Side-chain changes in a minibinder against a DUF4440 protein

The target was a DUF4440 domain-containing protein from Actinomycetes.

Target sequence: MTFLPETGYVPTDEDRASLDAWFAAYDAHSAKRDIQAMADLAVFPLNLVSDDSAGNGRSAQWDREQYVGTMTHVMGEGPQDITFDSTRTPVFLSPAMAVVFTDSTMTANGESTQLRYADILVKRDGKWAFQTMIQGGWGDNL

Starting binder sequence: MTHAEYMDQERKKFLKFLKAIYEKVYADNGGDVEATKAEMRSYRAYIFFALGQLGIDALEELLR

Modelled complex:
């Protein structure tokens, strides 16, 4: 779906394919719980944007050590047998910058829940990387 | 919808999901309720990262 089709930068098929391939690689690293490979797909400082339970927007920046430490803790004892079905909808702001919306269905033991979040991706030296992660519900502990 | 109504709706959605995880953990622990609760609590960091504070609120409700 093209969010603003008549204005701004119009991505090429190659642009879209490169983002699709990048997310496929990220998802594979995440499935293997390869935290260092996931961190290699981000720029640091990494921005996080969220909201809190009081309804206020919040933000933080992580360096690589904080990212690795947090993700190691998060993924070390997570529930087993969770599957994800994710659809990504990119909006390119330039050839080197995209906002990507993810709609994900998490399924465990026959029950599903739906999530929506977004990321800002940028190119550095021709390679995509997370610059900002946008997800609700982190703000009470950012 | 108000912010409070939004939070209640999402917490209930996550509660239903976490109940399904609980039931698998319960079966895997041979019906041991205290072992099940301990294992579910060990998932807190994952639940917060994936589902945010509303996931934590749902987890706390589930384990009362």
């Amino acid at each position: 779906m093209t969010f603003l089709p008549e204005t701004g930068y119009v991505p090429t098929d190659e642009d879209r394919a490169s983002l699709d391939a990048w997310f496929a690689a990220y998802d594979a690293h995440s499935a293997k719980r390869d935290i260092q490979a996931m961190a290699d797909l981000a720029v640091f400082p990494l921005n996080l944007v969220s909201d809190d339970s009081a309804g206020n927007g919040r933000s933080a920046q992580w360096d690589r050590e904080q990212y690795v430490g947090t993700m190691t803790h998060v993924m070390g004892e997570g529930p087993q047998d969770i599957t994800f079905d994710s659809t990504r909808t990119p909006v390119f702001l330039s050839p080197a910058m995209a906002v990507v919306f993810t709609d994900s269905t998490m399924t465990a033991n026959g029950e599903s829940t739906q999530l929506r979040y977004a990321d800002i991706l940028v190119k550095r030296d021709g390679k995509w990387a997370f610059q900002t992660m946008i997800q609700g519900g982190w703000g009470d502990n950012l | 919808m108000t912010h409070a109504e939004y939070m209640d709706q999402e917490r209930k959605k996550f509660l239903k999901f976490l109940k399904a995880i609980y039931e698998k953990v319960y079966a895997d622990n041979g019906g041991d309720v205290e072992a099940t609760k301990a294992e579910m609590r060990s998932y807190r960091a994952y639940i917060f990262f994936a589902l945010g504070q509303l996931g934590i609120d749902a987890l706390e409700e589930l384990l009362r």

All structures and binding outcomes were predicted in silico by modelling and rating the interface, and none was measured.

The first step put proline in place of Phe48, in the binder's second helix, and predicted affinity stayed about the same. The phenyl ring had rested against the target's Trp138 and Asn141, whereas proline made a backbone hydrogen bond to Trp138. Elsewhere, the binder's Lys16 lost its salt bridge to target Glu111, while its Ile21 and Lys24 gained contacts with target Asn109. Gains and losses may have balanced, and the starting design remained the current lead.

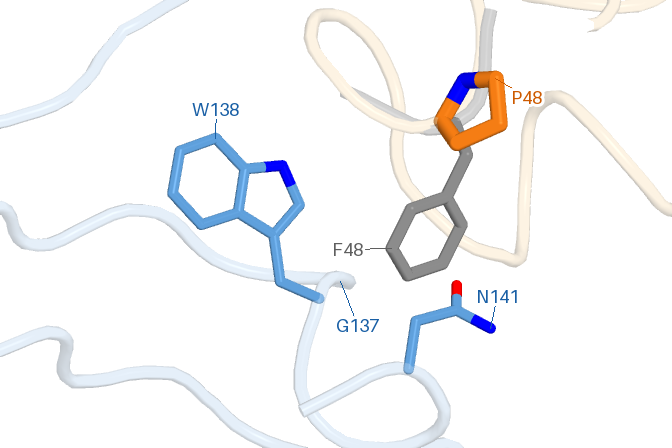
Proline (orange) in place of binder Phe48 (gray), with target Gly137, Trp138 and Asn141 in blue. The close-ups each come from a single predicted structure, whose polar contacts are dashed; the text follows the consensus of the predictions, so the two can differ.

With glutamine in place of Tyr43, also in the second helix, the design was expected to be a weaker binder. Tyrosine had lain across the target's Glu77, Gly78 and Pro79, where a helix gives way to a loop, and glutamine reached only Pro79. A broad ring probably covered this stretch better than a flexible amide could. Tyrosine was retained.

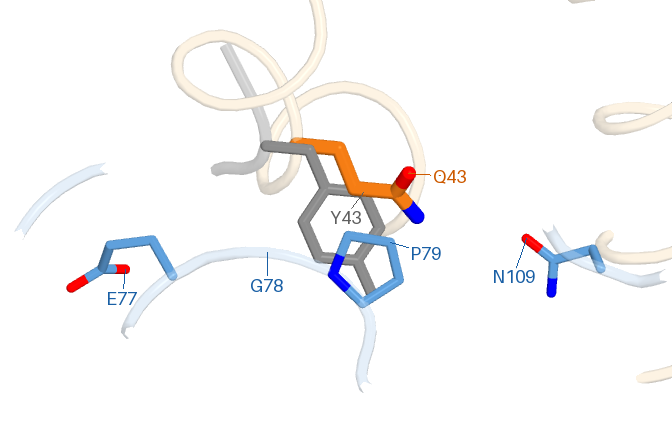
Glutamine in place of binder Tyr43, with target Glu77, Gly78 and Pro79.

Leucine in place of Ile21, in the first helix, was predicted to boost binding. Isoleucine had touched the target's Ala108; leucine kept that contact and added Pro79, while the binder's Tyr46 gained a contact with target Met106. The two side chains are equal in size, so moving the branch farther from the backbone may have improved the nonpolar fit. This variant became the current lead.

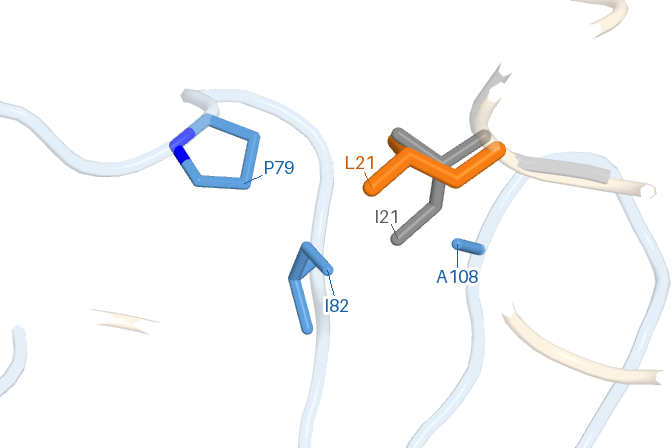
Leucine in place of binder Ile21, with target Pro79, Ile82 and Ala108.

The next step placed histidine in place of Ala50, in the second helix, and predicted affinity increased. Alanine had touched the target's Met106 and made a backbone hydrogen bond to Gln135. Histidine preserved both and also reached target Phe84, suggesting that its ring filled space a methyl group had left open. The mutation was carried forward alongside Leu21.

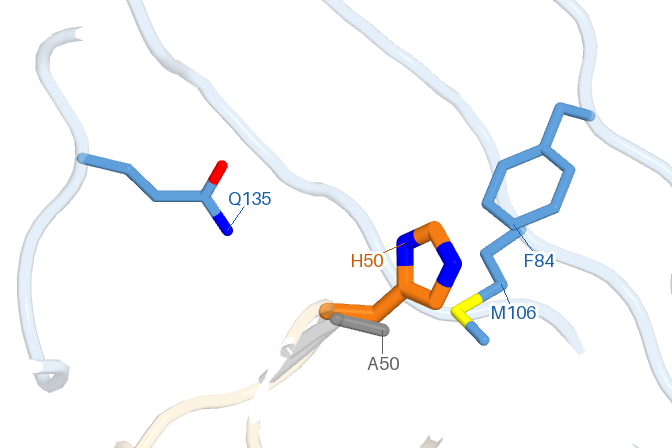
Histidine in place of binder Ala50, with target Phe84, Met106 and Gln135.

Arginine in place of Glu23, in the first helix, ranked level with the current lead. Both residues only grazed the target's Asn109, which may be why reversing the charge mattered so little. Glutamate stayed.

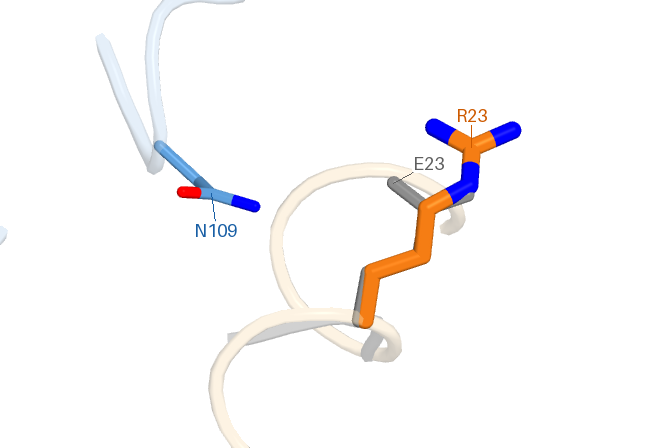
Arginine in place of binder Glu23, near target Asn109.

Aspartate in place of Glu23 was neither favored nor disfavored by the calculation. The shorter side chain kept the negative charge and the same marginal contact with target Asn109, and it was not adopted.

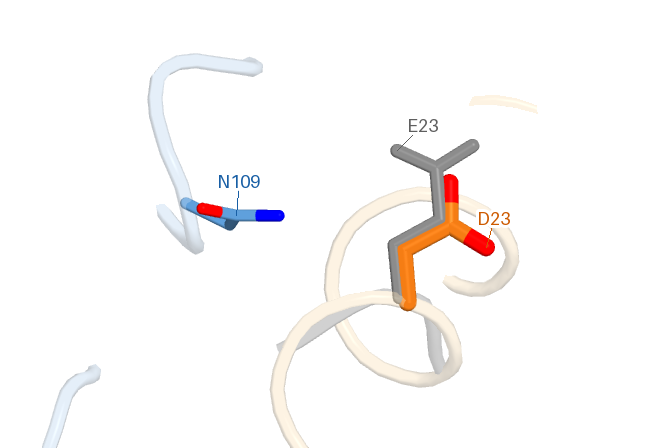
Aspartate in place of binder Glu23, near target Asn109.

Leucine in place of Ala20, in the first helix, was predicted to diminish binding greatly. Like alanine, leucine made a backbone hydrogen bond to the target's Asn109 and lay against Glu111, so the contacts did not explain the drop. One possibility is that a branched, wholly nonpolar group sat poorly beside these polar residues. The current lead kept alanine.

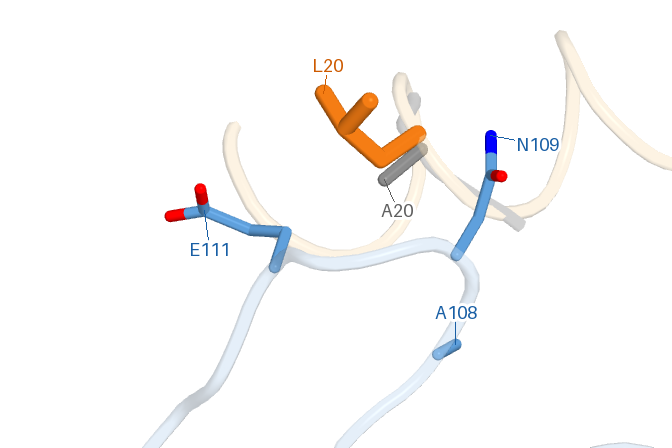
Leucine in place of binder Ala20, with target Ala108, Asn109 and Glu111.

With alanine in place of Leu54, in the third helix, the design ranked higher. Neither residue held a lasting contact with the target, so the effect was presumably indirect. The binder's His3 gained a hydrogen bond to the backbone of target Asp52 and a contact with target Ala54, and the binder's Phe14 reached target Thr113. A close approach of like charges, between binder Asp28 and target Asp81, also disappeared. The smaller residue may have let the binder settle differently, and it joined Leu21 and His50 in the current lead.

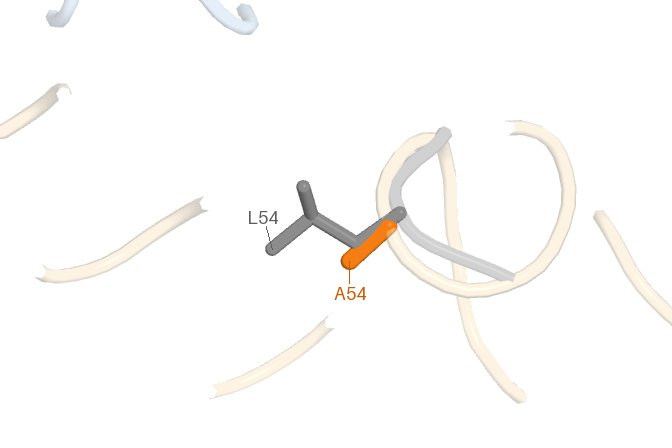
Alanine in place of binder Leu54, with no target residue near enough to be drawn.

Aspartate in place of Glu23, tried on this new background, left predicted affinity essentially unchanged. Once again either acid only brushed the target's Asn109, and glutamate was retained.

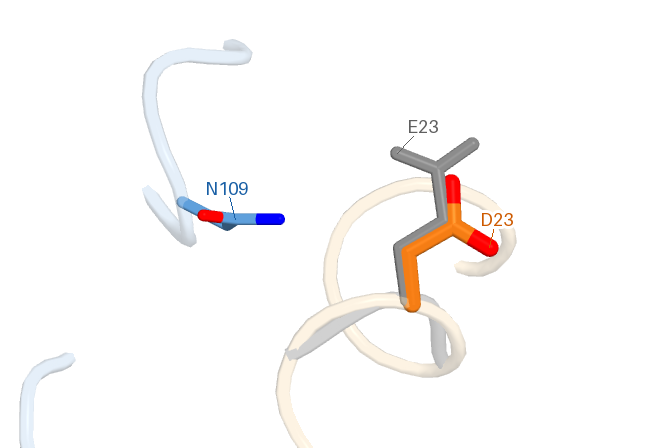
Aspartate in place of binder Glu23, beside target Asn109.

Threonine in place of Glu39, in the second helix, made no appreciable difference to predicted binding. Neither side chain engaged the target consistently, so removing the charge apparently cost the interface nothing and added nothing. The mutation was set aside.

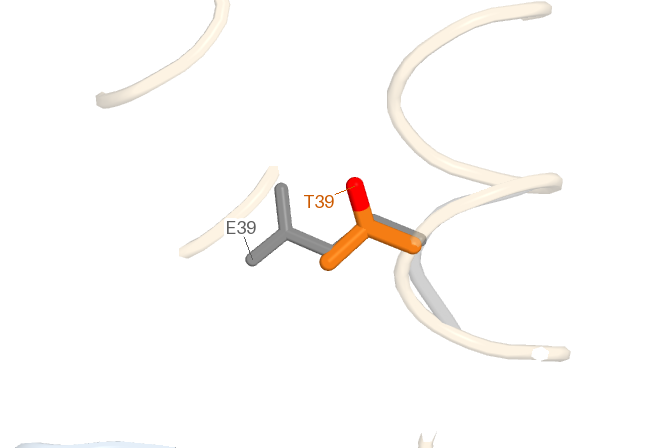
Threonine in place of binder Glu39, with no target residue close enough to show.

A design with asparagine in place of Phe48 was expected to bind about as well as the current lead. The ring's packing against the target's Trp138 and Asn141 gave way to a hydrogen bond with Asn141, and the binder's Gln53 bonded to that residue too. Polar contacts seemed to compensate for the lost surface without improving on it, and phenylalanine stayed.

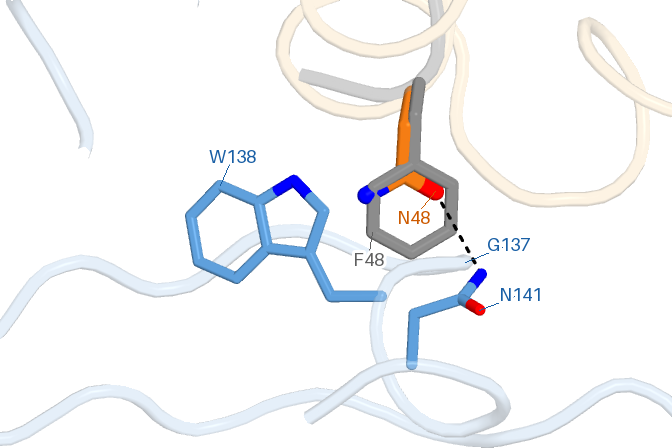
Asparagine in place of binder Phe48, with target Gly137, Trp138 and Asn141.

The following step tested glutamate in place of Phe48, and the ranking held steady. Glutamate lost the contact with target Trp138 but both leaned on Asn141 and hydrogen-bonded to it. This part of the target loop thus appeared to accept a charged partner as readily as an aromatic one. The mutation was not kept.

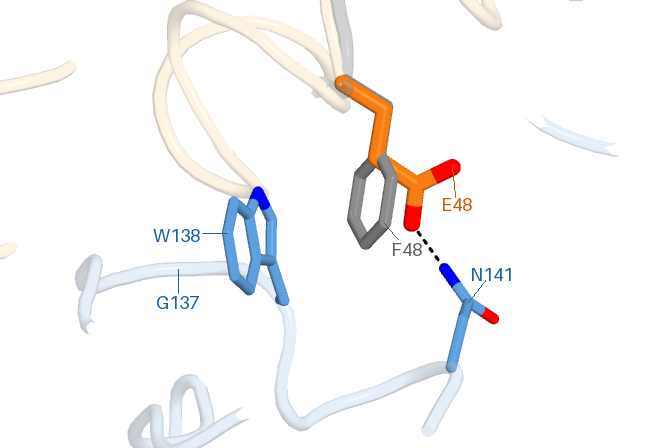
Glutamate in place of binder Phe48, with target Gly137, Trp138 and Asn141.

Glycine in place of Gln53, in the third helix, had little effect on predicted affinity. Removing the side chain ended a contact with the target's Asp140, but the hydrogen bond between the binder's backbone and that of target Gly137 survived. That bond needs no side chain, which may explain the tolerance. The current lead kept glutamine.

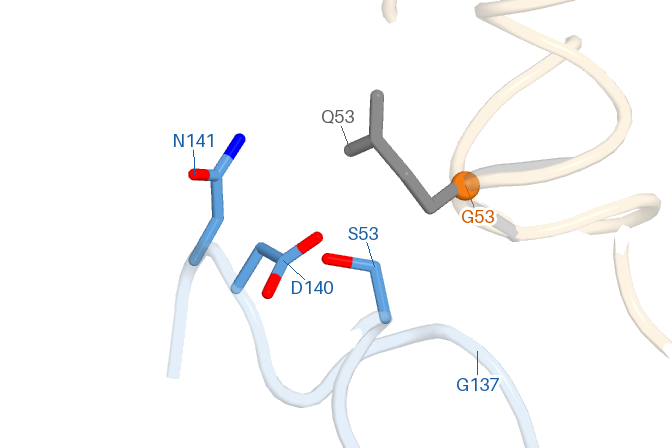
Glycine in place of binder Gln53, with target Gly137, Asp140 and Asn141.

Tryptophan in place of Tyr46, in the second helix, ranked about the same. Either ring covered the target's Gly78, Pro79, Ile82 and Met106. Contact with target Met106 was gained by the binder's Leu51 and lost by its His50, and binder Phe17 parted from target Ser112. The larger ring seemed to redistribute packing rather than extend it, and tyrosine remained.

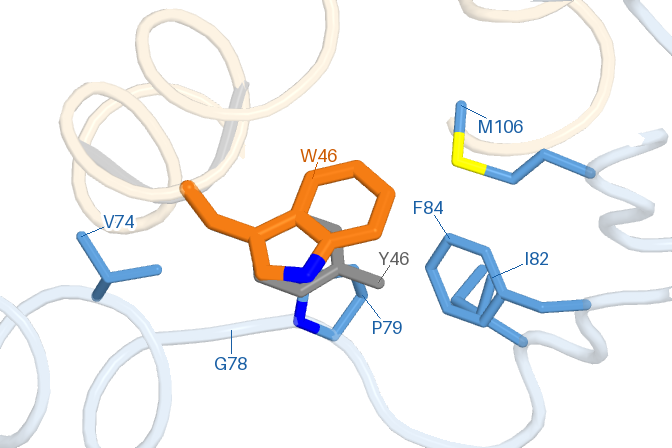
Tryptophan in place of binder Tyr46, with target Gly78, Pro79, Ile82 and Met106.

With histidine in place of Ser42, in the second helix, the calculation showed no real preference. Serine had scarcely reached the target's Glu77, whereas histidine rested against it. Added contact with a flexible, charged residue was apparently worth little, and the mutation was not carried forward.

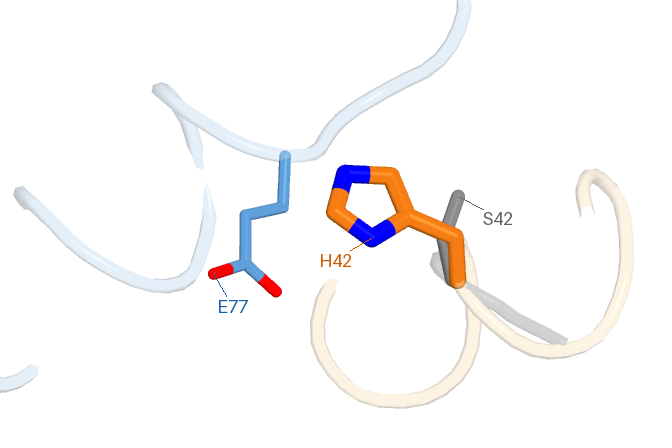
Histidine in place of binder Ser42, beside target Glu77.

Lysine in place of Ala20 was predicted to leave binding much as it was. The backbone hydrogen bond to target Asn109 and the contact with Glu111 persisted, and the binder's Phe17 regained a contact with that glutamate. Size alone therefore could not account for leucine's large penalty here. Lysine is unbranched and positively charged, which plausibly made it an easier neighbor for the acid. Alanine stayed in the current lead.

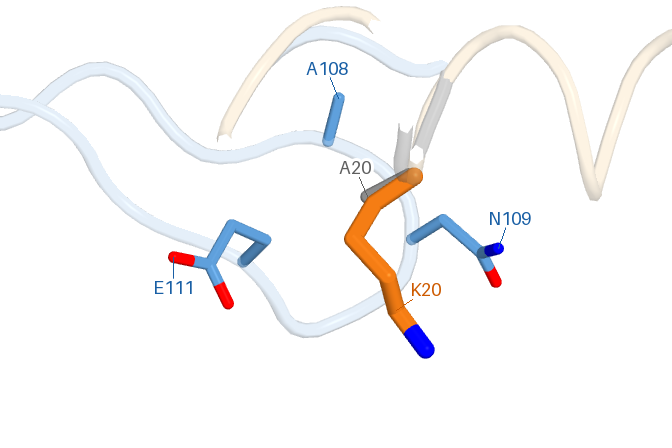
Lysine in place of binder Ala20, with target Ala108, Asn109 and Glu111.

Methionine in place of Ala45, in the second helix, ranked on a par with the current lead. Both residues lay against His73 and Val74 on a target helix. The longer side chain found no new partner and was not adopted.

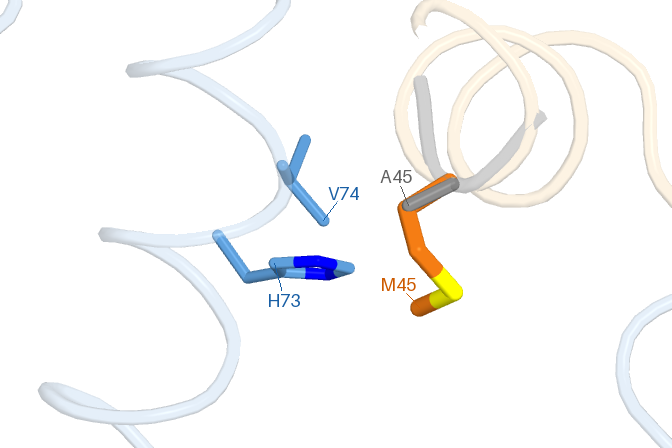
Methionine in place of binder Ala45, with target His73 and Val74.

Another step put tyrosine in place of His50, and predicted affinity hardly moved. Tyrosine reproduced histidine's contacts with the target's Phe84 and Met106 and its backbone hydrogen bond to Gln135. This suggested that the earlier gain came from having a ring here, more than from any chemistry peculiar to histidine. Histidine was retained.

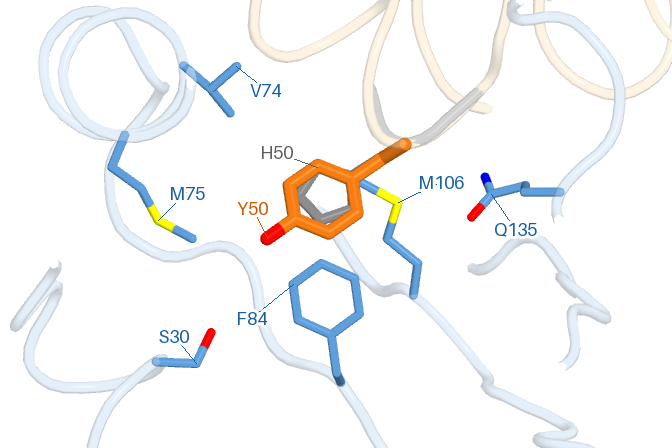
Tyrosine in place of binder His50, with target Phe84, Met106 and Gln135.

Tyrosine in place of Phe48 was expected to give neither a stronger nor a weaker binder. It kept the ring's contacts with target Trp138 and Asn141 and added hydrogen bonds to the backbone of both and to the Asn141 side chain, while binder Gln53 lost touch with target Asp140. The new bonds may have done little more than replace bonds to water. Phenylalanine stayed.

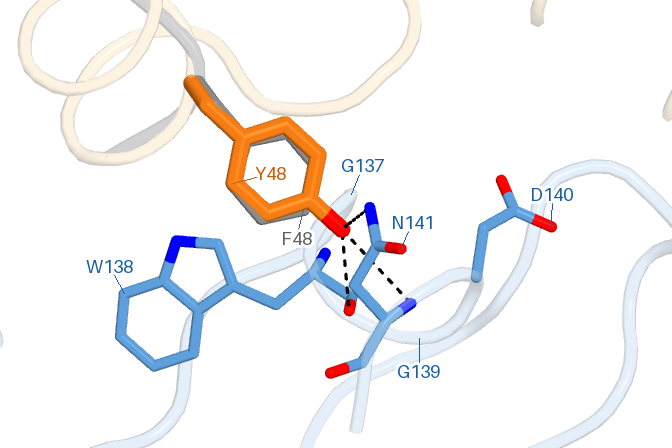
Tyrosine in place of binder Phe48, with target Trp138, Asp140 and Asn141.

The best design overall carried leucine in place of Ile21, histidine in place of Ala50 and alanine in place of Leu54. It ranked far higher than the starting design, and its interface was predicted with confidence.

Final binder sequence: MTHAEYMDQERKKFLKFLKALYEKVYADNGGDVEATKAEMRSYRAYIFFHLGQAGIDALEELLR

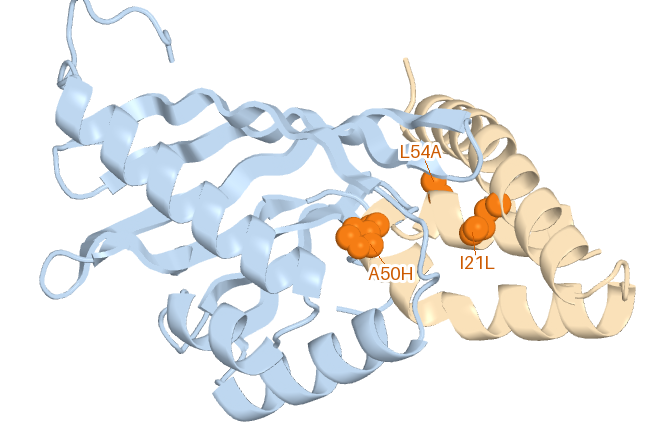
The final complex, with the target pale blue, the binder pale orange and the side chains that differ from the start as orange spheres.

Against this target, the predictions favored aromatic and nonpolar side chains over the surface formed by its Pro79, Ile82, Phe84, Met106 and Ala108. On the binder, that meant leucine at position 21, tyrosine at 43, tyrosine or tryptophan at 46, and histidine or tyrosine at 50. Alanine was preferred to leucine at binder position 54, apparently for indirect reasons.

Other binder residues carried much of the modelled interface but were never varied. Phe14, Phe17 and Leu51 lay on the target's strands, and Phe49 met target Met71, Val74 and Trp138. The binder's Lys16 and Lys24 formed salt bridges with target Glu111 and Asp81, respectively, while its His3 and Lys13 hydrogen-bonded to the target's backbone.

The calculation was indifferent to the mutations tried at binder positions 23, 39, 42, 45, 48 and 53, even when they added contacts. It disfavored glutamine at 43, isoleucine at 21 and alanine at 50, each of which reached less of the target. It strongly disfavored leucine at 20, where the predictions favored a small alanine or a flexible, charged lysine beside the target's Asn109 and Glu111.